Our target is RelE3, a toxin from Gammaproteobacteria; RelE-family toxins are best known for cutting messenger RNA on the ribosome. Every structure and every outcome in this talk is computed, and nothing has been measured at the bench.

The target sequence is: MATVVYSARALDHLEQAFAFLRRENPRAARESVVAIRSAATLLAAHPLAGRRLHGDIRELVISFGQTGYVALYRFVPARQEIRILAIRHQRELHYRP

The site combines helices and a strand. The helices offer greasy residues (A8, L11, L14, F18, V33, I36), two acids (D12 and E15) and several arginines (R22, R37, R79). Beside them runs a strand segment, V4, V5 and Y6.

The binder is a nanobody, numbered here simply by position along the chain. It reaches the site with its second and third loops, CDR2 and CDR3.

The starting design is: QVQLVESGGGLVQAGGSLRLACIASGRTSDLSVMAWFRQAPGKEREFVAAILLLLETTYYGESVKGRFTISRDNAKNTVYLQMNRLKPEDTAVYFCAAKESLRYPVDPGRNYAFWGQGTQVTVSS

Predicted starting complex, target first:
């Protein structure tokens, strides 16, 4: 299983997102943490689960309730490491293509 | 408002193991990161390991990666440092530290607001 770590940029994004949610909806903030942890567990077992965007960069949609996050990540096979590069909130995750 | 107390230090032979514990008390609900640092006499304080409390992601200093493991108790007020294959170079006072921000878990400690008093680890050759 691969190890999952967060880049400094991804931690910045998470801190801002959690601060906003805690102010507006503390229950949603706790649910978002659970969803992000579950997604990290999925990526550890299935590093290629996310949709490939460009080169070795992949995207994983993390849904909870009527909302979610989009995580950008790369898998580094030589180190068996998943690096979460960025996370953003996206309220329209349930829109159909 | 947060107190950190370390335990588990001591004298051990090279190649041996120790497990340190850090118990947090007080207003702990706002903590996001707990970490271990160490300082040998005459040297700068060195980052050892950190854990993001909610996400449970772990980070390690290069000199301890693969030998040390940071973990947390189910009770969520205690963080452990399992130290295996100890070397004389690991001799230091080990400090537990904590902070409320997720930012910069791996850094020389300037962003950590709360510190324990330290526990001595001595590895003999």
């Amino acid at each position: 299983m691969a190890t999952v770590v967060y880049s400094a940029r991804a931690l910045d994004h998470l801190e801002q997102a959690f601060a906003f949610l805690r102010r507006e909806n503390p229950r949603a903030a706790r649910e978002s943490v659970v969803a992000i942890r579950s997604a990290a567990t999925l990526l550890a077992a299935h590093p290629l689960a996310g949709r490939r965007l460009h080169g070795d960069i992949r995207e994983l949609v993390i849904s909870f309730g009527q909302t979610g996050y989009v995580a950008l990540y790369r898998f580094v096979p030589a180190r068996q490491e998943i690096r979460i590069l960025a996370i953003r909130h996206q309220r329209e995750l349930h829109y159909r293509p | 408002q947060v107190q950190l107390v370390e335990s588990g230090g001591g004298l051990v032979q090279a190649g041996g193991s120790l497990r340190l514990a850090c118990i947090a008390s007080g207003r702990t609900s706002d903590l996001s990161v707990m970490a271990w640092f160490r300082q040998a006499p005459g040297k700068e304080r060195e980052f050892v390991a950190a854990i993001l409390l909610l996400l449970e992601t772990t980070y390690y200093g290069e000199s301890v990666k693969g030998r040390f493991t940071i973990s947390r108790d189910n009770a969520k007020n205690t963080v452990y440092l399992q130290m295996n294959r100890l070397k004389p170079e690991d001799t230091a006072v080990y400090f537990c530290a904590a902070k409320e921000s997720l930012r910069y878990p791996v850094d020389p400690g300037r962003n950590y607001a709360f510190w324990g008093q330290g526990t001595q680890v001595t590895v003999s050759s």

This is our first incumbent. Each trial changes the incumbent of the moment, and a replacement is kept only if the prediction improves.

The first trial is L54I/Y59N, both in CDR2. L54 rests against the target's V33, while the Y59 side chain hydrogen-bonds to the backbone of the target's Y6. The pair is predicted to be badly damaging, so the incumbent stays. I54 still meets V33, and its backbone gains a hydrogen bond to R37, but N59 holds nothing steadily. Losing the tyrosine's contact may matter, though the pair can't separate the two effects.

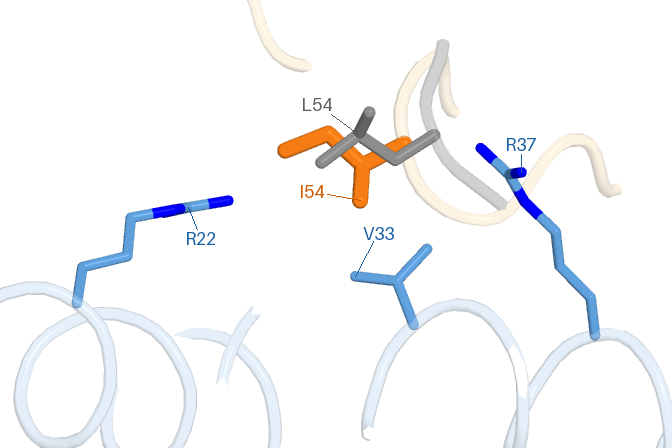
L54I in close-up, old side chain gray, new one orange, with the target's R22, V33 and R37 in blue. Dashes in these pictures mark polar contacts in a single prediction; the text goes by what most predictions agree on, which may be fewer bonds.

The next trial is T57W/S101N. T57, in CDR2, touches the target's V5 and Y6; S101, in CDR3, hydrogen-bonds to E15. Predicted binding is far weaker. The model finds no reliable placement, so there are no new contacts to read. Tryptophan is much bulkier than threonine and may not fit, but asparagine could equally be at fault.

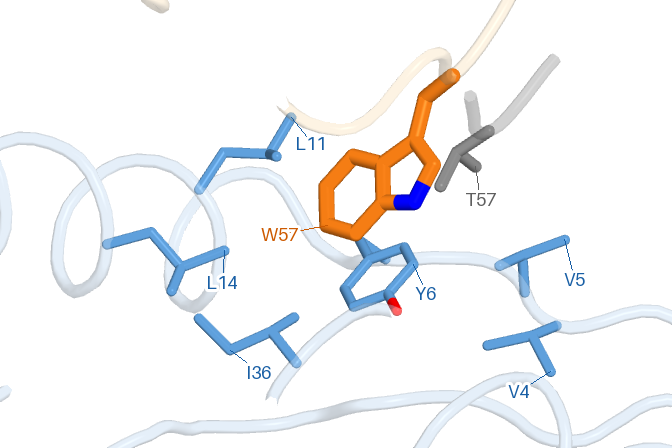
T57W in close-up, with the target's V4, V5, Y6, L11, L14 and I36.

Now S101Y, on its own. The serine is the one that hydrogen-bonds to the target's E15. The result is a large predicted loss, again without a trustworthy pose. A big aromatic ring in place of a tiny polar side chain probably crowds this spot.

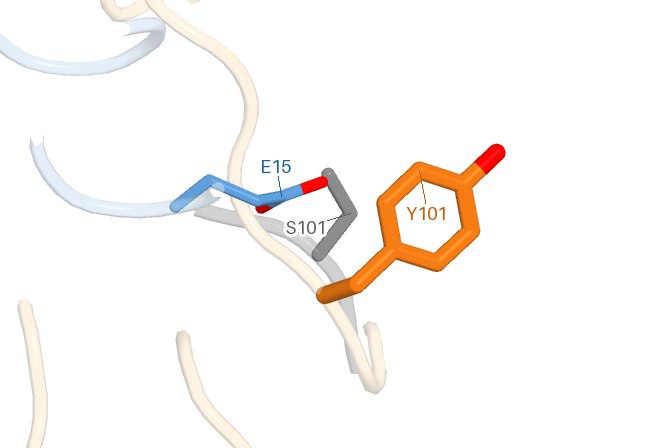
S101Y laid onto the earlier design's pose, with the target's E15.

The following trial is L55F/R103E. L55, in CDR2, sits against the target's Y6 and I36. R103, in CDR3, forms a salt bridge with D12 and also lies along E15. The double replacement is predicted to bind much more weakly, and its pose is unsettled. E103 would bring a negative charge towards two acids, a likely source of repulsion, although the phenylalanine's share is unknown.

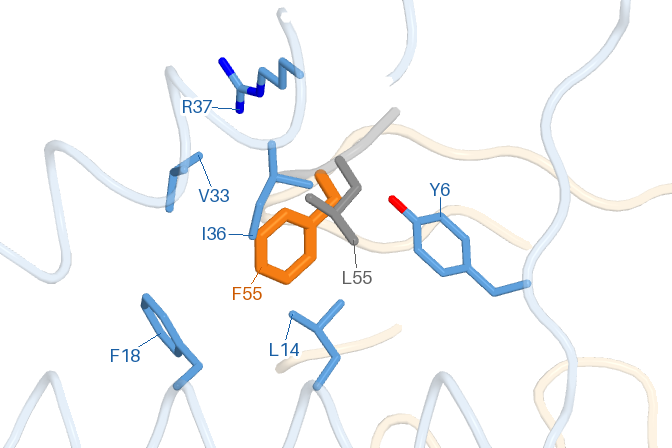
L55F in close-up, with the target's Y6, L14, F18, V33, I36 and R37.

Next comes S32R/E56G. S32, in CDR1, has no steady contact, whereas E56, in CDR2, makes a salt bridge with the target's R37. Predicted binding is improved, and both replacements are carried forward. That is surprising on paper: R32 lands near R22, which has the same charge, and G56 touches nothing steadily. The contacts don't explain the gain, and we can't say which replacement brings it.

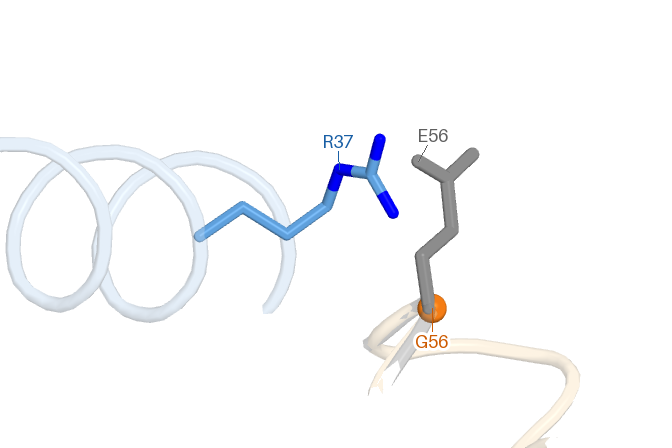
E56G in close-up, with the target's R37.

With that incumbent, we try R103Q. R103 now bridges to both D12 and E15 on the target. The replacement is predicted to bind more weakly. Q103 keeps a hydrogen bond to D12, and the neighboring Y104 picks up A8, but glutamine carries no charge, so the attraction to the two acids is probably reduced.

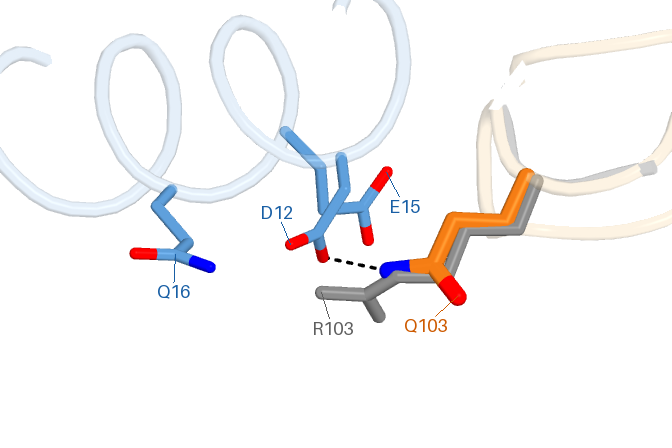
R103Q in close-up, with the target's D12, E15 and Q16.

L54I returns, this time alone. In this incumbent L54 leans on the target's F18. The outcome is a predicted loss. I54 shifts to V33 and adds a backbone hydrogen bond to R37, while L55 lets go of I36. Isoleucine is as greasy as leucine but branches differently, and that change of shape may disturb the neighboring fit.

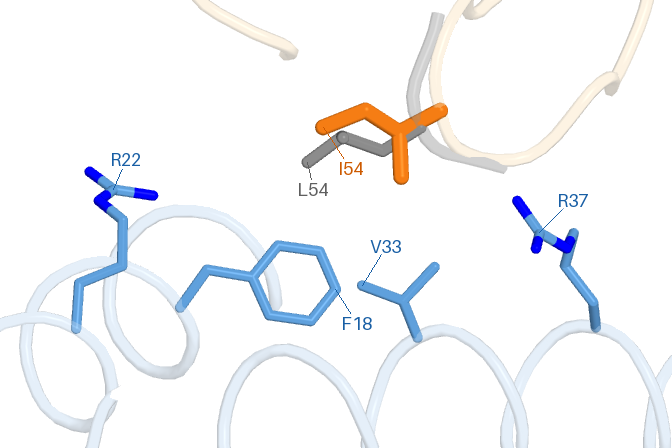
L54I in close-up, with the target's F18, R22, V33 and R37.

Then L54E/V106P. L54 still leans on F18, and V106, late in CDR3, has no steady contact. This pair is predicted to be advantageous and becomes part of the incumbent. E54 lies against V33, and P106 makes only a faint contact with L11. Elsewhere, R32 now rests on R22, the Y104 backbone hydrogen-bonds to D12, and P105 moves from L11 to A8; S101 and R103 lose their bonds to E15. A negative charge in a neighborhood rich in arginine is a plausible benefit, but the proline may contribute too.

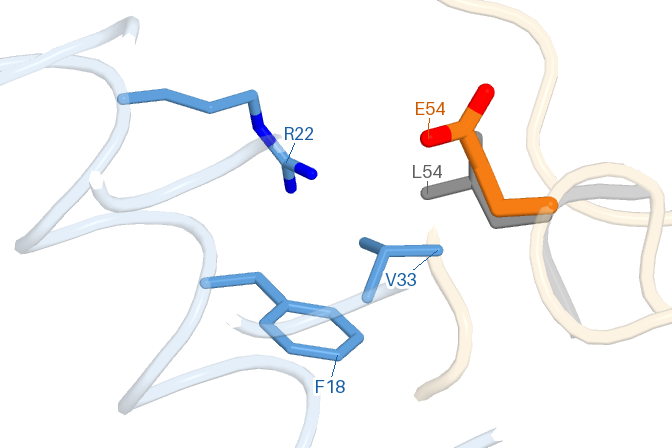
L54E in close-up, with the target's F18, R22 and V33.

The next trial is L102K/R103Y. L102, in CDR3, nestles among the target's L14, E15 and F18, and its backbone hydrogen-bonds to E15. R103 bridges to D12. Predicted binding is far weaker, and the binder sits in a different pose. K102 now pairs with Y6 backbone to backbone, and Y103 makes only light contact with V4, V5, Y6 and L11. A charged lysine is a poor match for a greasy pocket, and the bridge to D12 is gone as well.

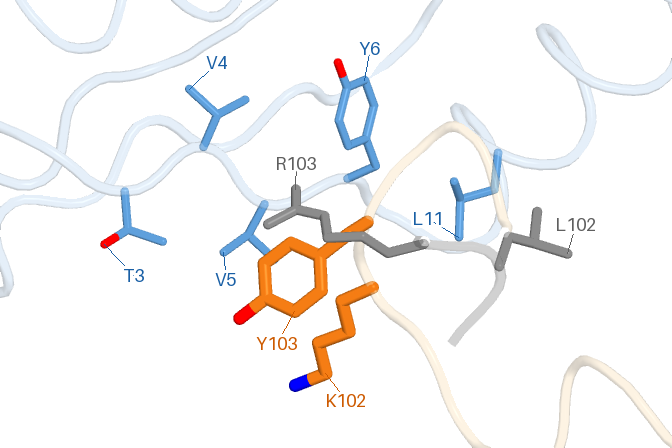
L102K/R103Y in its new pose, the old binder laid onto it, with the target's T3, V4, V5, Y6 and L11.

T57W/L102K comes next. T57 touches the target's Y6, and L102 holds the same greasy spot as before. The pair is predicted to be severely damaging, with no dependable pose. Tryptophan's bulk and lysine's charge are both suspects, and this trial can't choose between them.

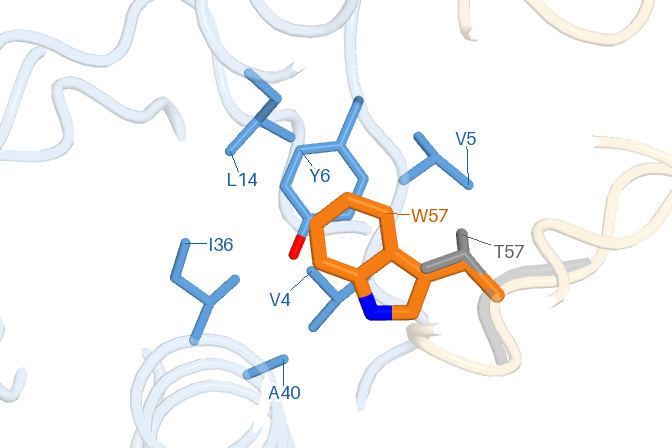
T57W laid onto the earlier design's pose, with the target's V4, V5, Y6, L14, I36 and A40.

Now R103K/Y104N. R103 bridges to the target's D12, and the backbone of Y104 hydrogen-bonds to the same residue. Here there is a predicted loss. K103 only grazes D12 and E15, and N104 only grazes L11. S101 recovers its hydrogen bond to E15 and L102 adds L11, but R32 leaves R22. Lysine keeps the positive charge, so charge alone may not be enough; the asparagine clouds that reading.

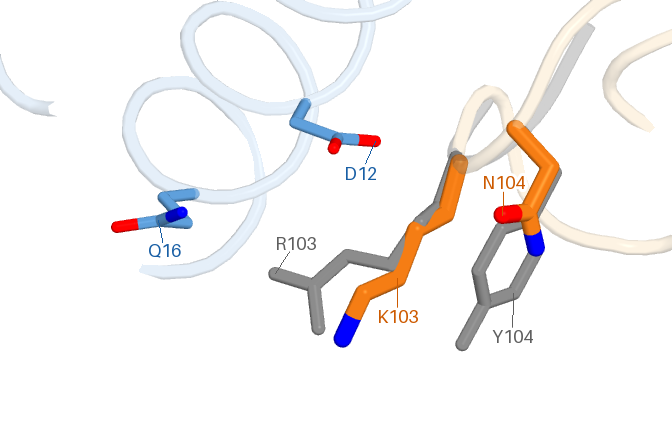
R103K/Y104N in close-up, with the target's D12 and Q16.

We turn to L102I, a single replacement. The leucine sits among L14, E15 and F18 and holds E15 through its backbone. The replacement is predicted to bind far more weakly, and no firm pose emerges. Both side chains are greasy and equal in size, so the spot seems to depend on leucine's particular shape.

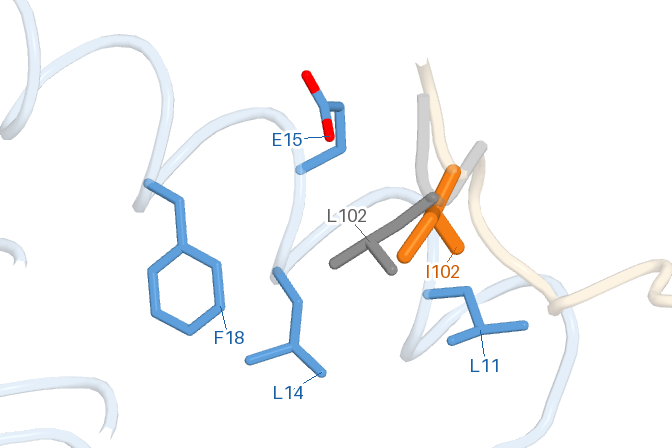
L102I laid onto the earlier design's pose, with the target's L11, L14, E15 and F18.

Another pair follows, L55E/Y104K. L55 is buried against the target's Y6, F18 and I36; Y104 offers its backbone to D12. The prediction is a large loss, and the pose can't be trusted. Placing a charged glutamate against greasy neighbors is the likelier problem, though the lysine isn't cleared.

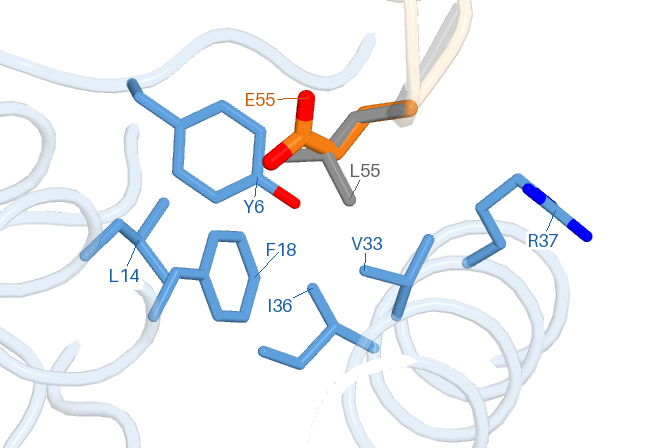
L55E laid onto the earlier design's pose, with the target's Y6, L14, F18, V33, I36 and R37.

Next, E54N/T57P. E54 lies against the target's V33, and T57 against Y6. Predicted binding is sharply reduced, with no clear pose. Asparagine gives up the negative charge near R22, and proline stiffens the loop; either could be responsible.

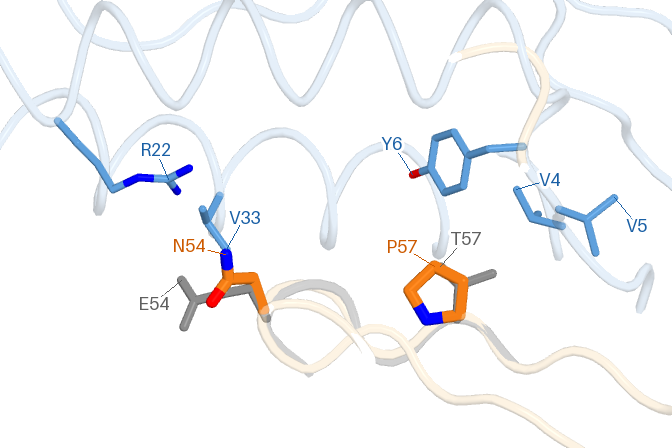
E54N/T57P laid onto the earlier design's pose, with the target's V4, V5, Y6, R22 and V33.

L55I/R103W is the following trial. L55 holds its greasy spot at Y6, F18 and I36, and R103 its bridge to D12. This is predicted to be strongly damaging, and again the model commits to no pose. Tryptophan can't replace arginine's charge beside an acid, but the isoleucine may also cost something.

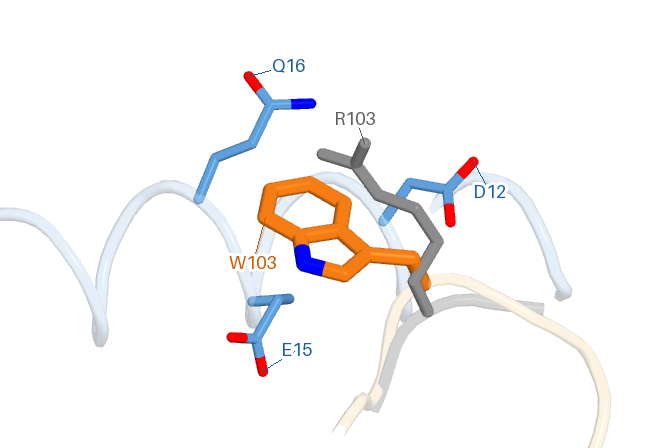
R103W laid onto the earlier design's pose, with the target's D12, E15 and Q16.

Then R32E/Y59V. R32 rests on the target's R22 despite the matching charge. Y59 touches V5, and its side chain hydrogen-bonds to the backbone of Y6. The pair is predicted to bind much more weakly, without a reliable pose. Valine can't make the tyrosine's side-chain hydrogen bond, which may well hurt. E32 would put opposite charges together, so charge offers no obvious reason for a loss there.

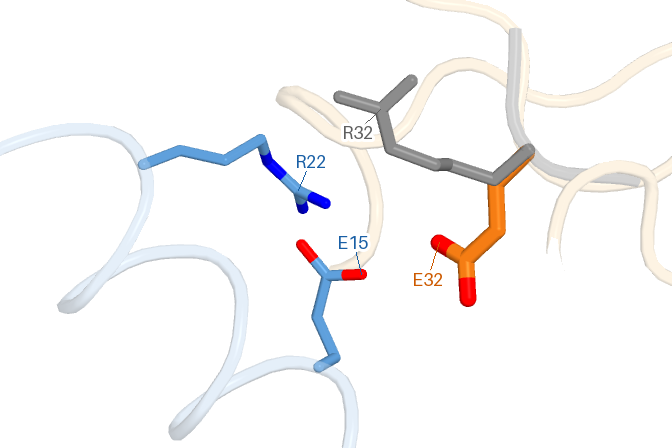
R32E laid onto the earlier design's pose, with the target's E15 and R22.

S101N now gets a trial of its own. In this incumbent S101 has only a slight contact with E15. Even so, there is a large predicted loss, and the pose is uncertain. Asparagine is polar but bigger than serine, so space may be the limit.

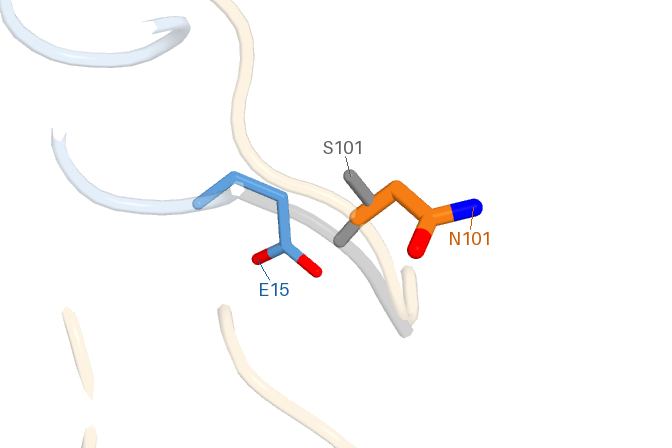
S101N laid onto the earlier design's pose, with the target's E15.

Next is T58L, in CDR2, where the threonine just reaches the target's V5. Predicted binding is essentially unchanged, so the incumbent stays. L58 has the same slight contact, while R32 loses its hold on R22 and R72 moves away from R37. A residue at the margin of the interface probably has little influence.

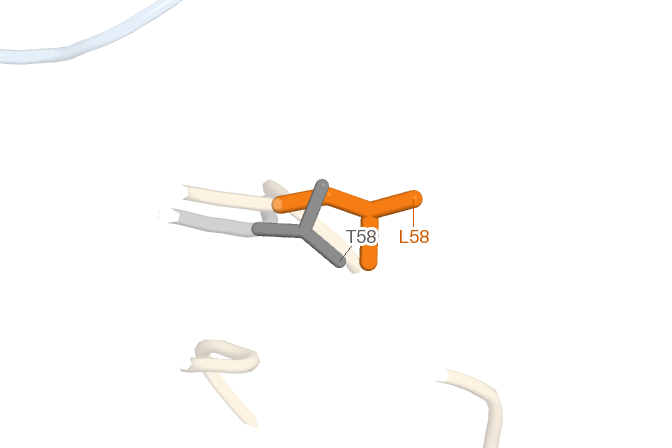
T58L in close-up; no target residue lies close enough to be drawn.

And now Y104G. The tyrosine's contact with the target is its backbone hydrogen bond to D12. Predicted binding is stronger, and the glycine is kept. G104 makes the same backbone hydrogen bond, so the large side chain appears dispensable here.

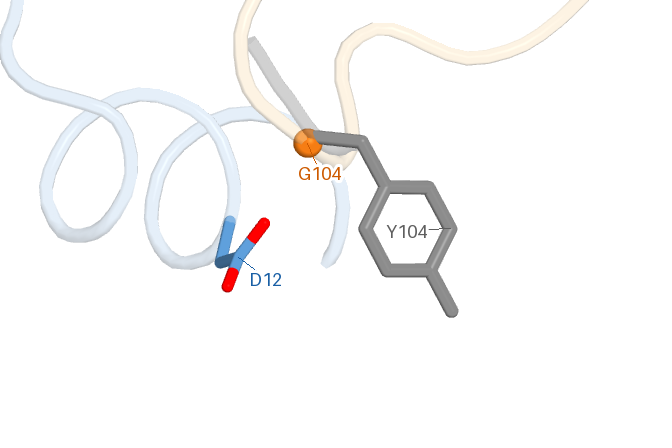
Y104G in close-up, with the target's D12.

That last incumbent is the best design overall, carrying S32R, L54E, E56G, Y104G and V106P. It is predicted to bind far more tightly than the start, in a confident pose where E54 also forms a salt bridge with the target's R22.

The final design is: QVQLVESGGGLVQAGGSLRLACIASGRTSDLRVMAWFRQAPGKEREFVAAILLELGTTYYGESVKGRFTISRDNAKNTVYLQMNRLKPEDTAVYFCAAKESLRGPPDPGRNYAFWGQGTQVTVSS

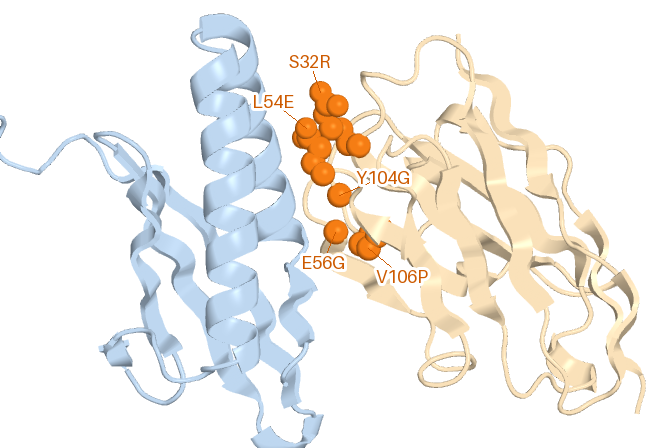
The whole final complex, target pale blue and binder pale orange, with the side chains that differ from the start as orange spheres.

So what does this target want from a binder? The predictions favor a greasy core, with L102 against L14 and F18, and L55 against Y6, F18 and I36. At 102, even isoleucine fails alone. At 55, phenylalanine, isoleucine and glutamate all fail, but always alongside another replacement.

Next to that core, the acids D12 and E15 favor arginine at 103. Glutamine alone is worse, and lysine, glutamate, tyrosine and tryptophan do no better in pairs. Position 101 wants to stay a small serine, since asparagine and tyrosine each fail alone.

Along the strand, the predictions favor keeping Y59 for its hydrogen bond to Y6, and a modest T57 rather than tryptophan or proline, though those replacements were only tried in company. Near R22, glutamate at 54 looks promising, with V106P sharing the credit. At 104, glycine is enough, because the backbone does the work.

What to avoid, then, is bulk at 101, charge in the greasy core, and the loss of arginine at 103. The benefit of S32R with E56G remains unexplained, and is best treated as an observation rather than a rule.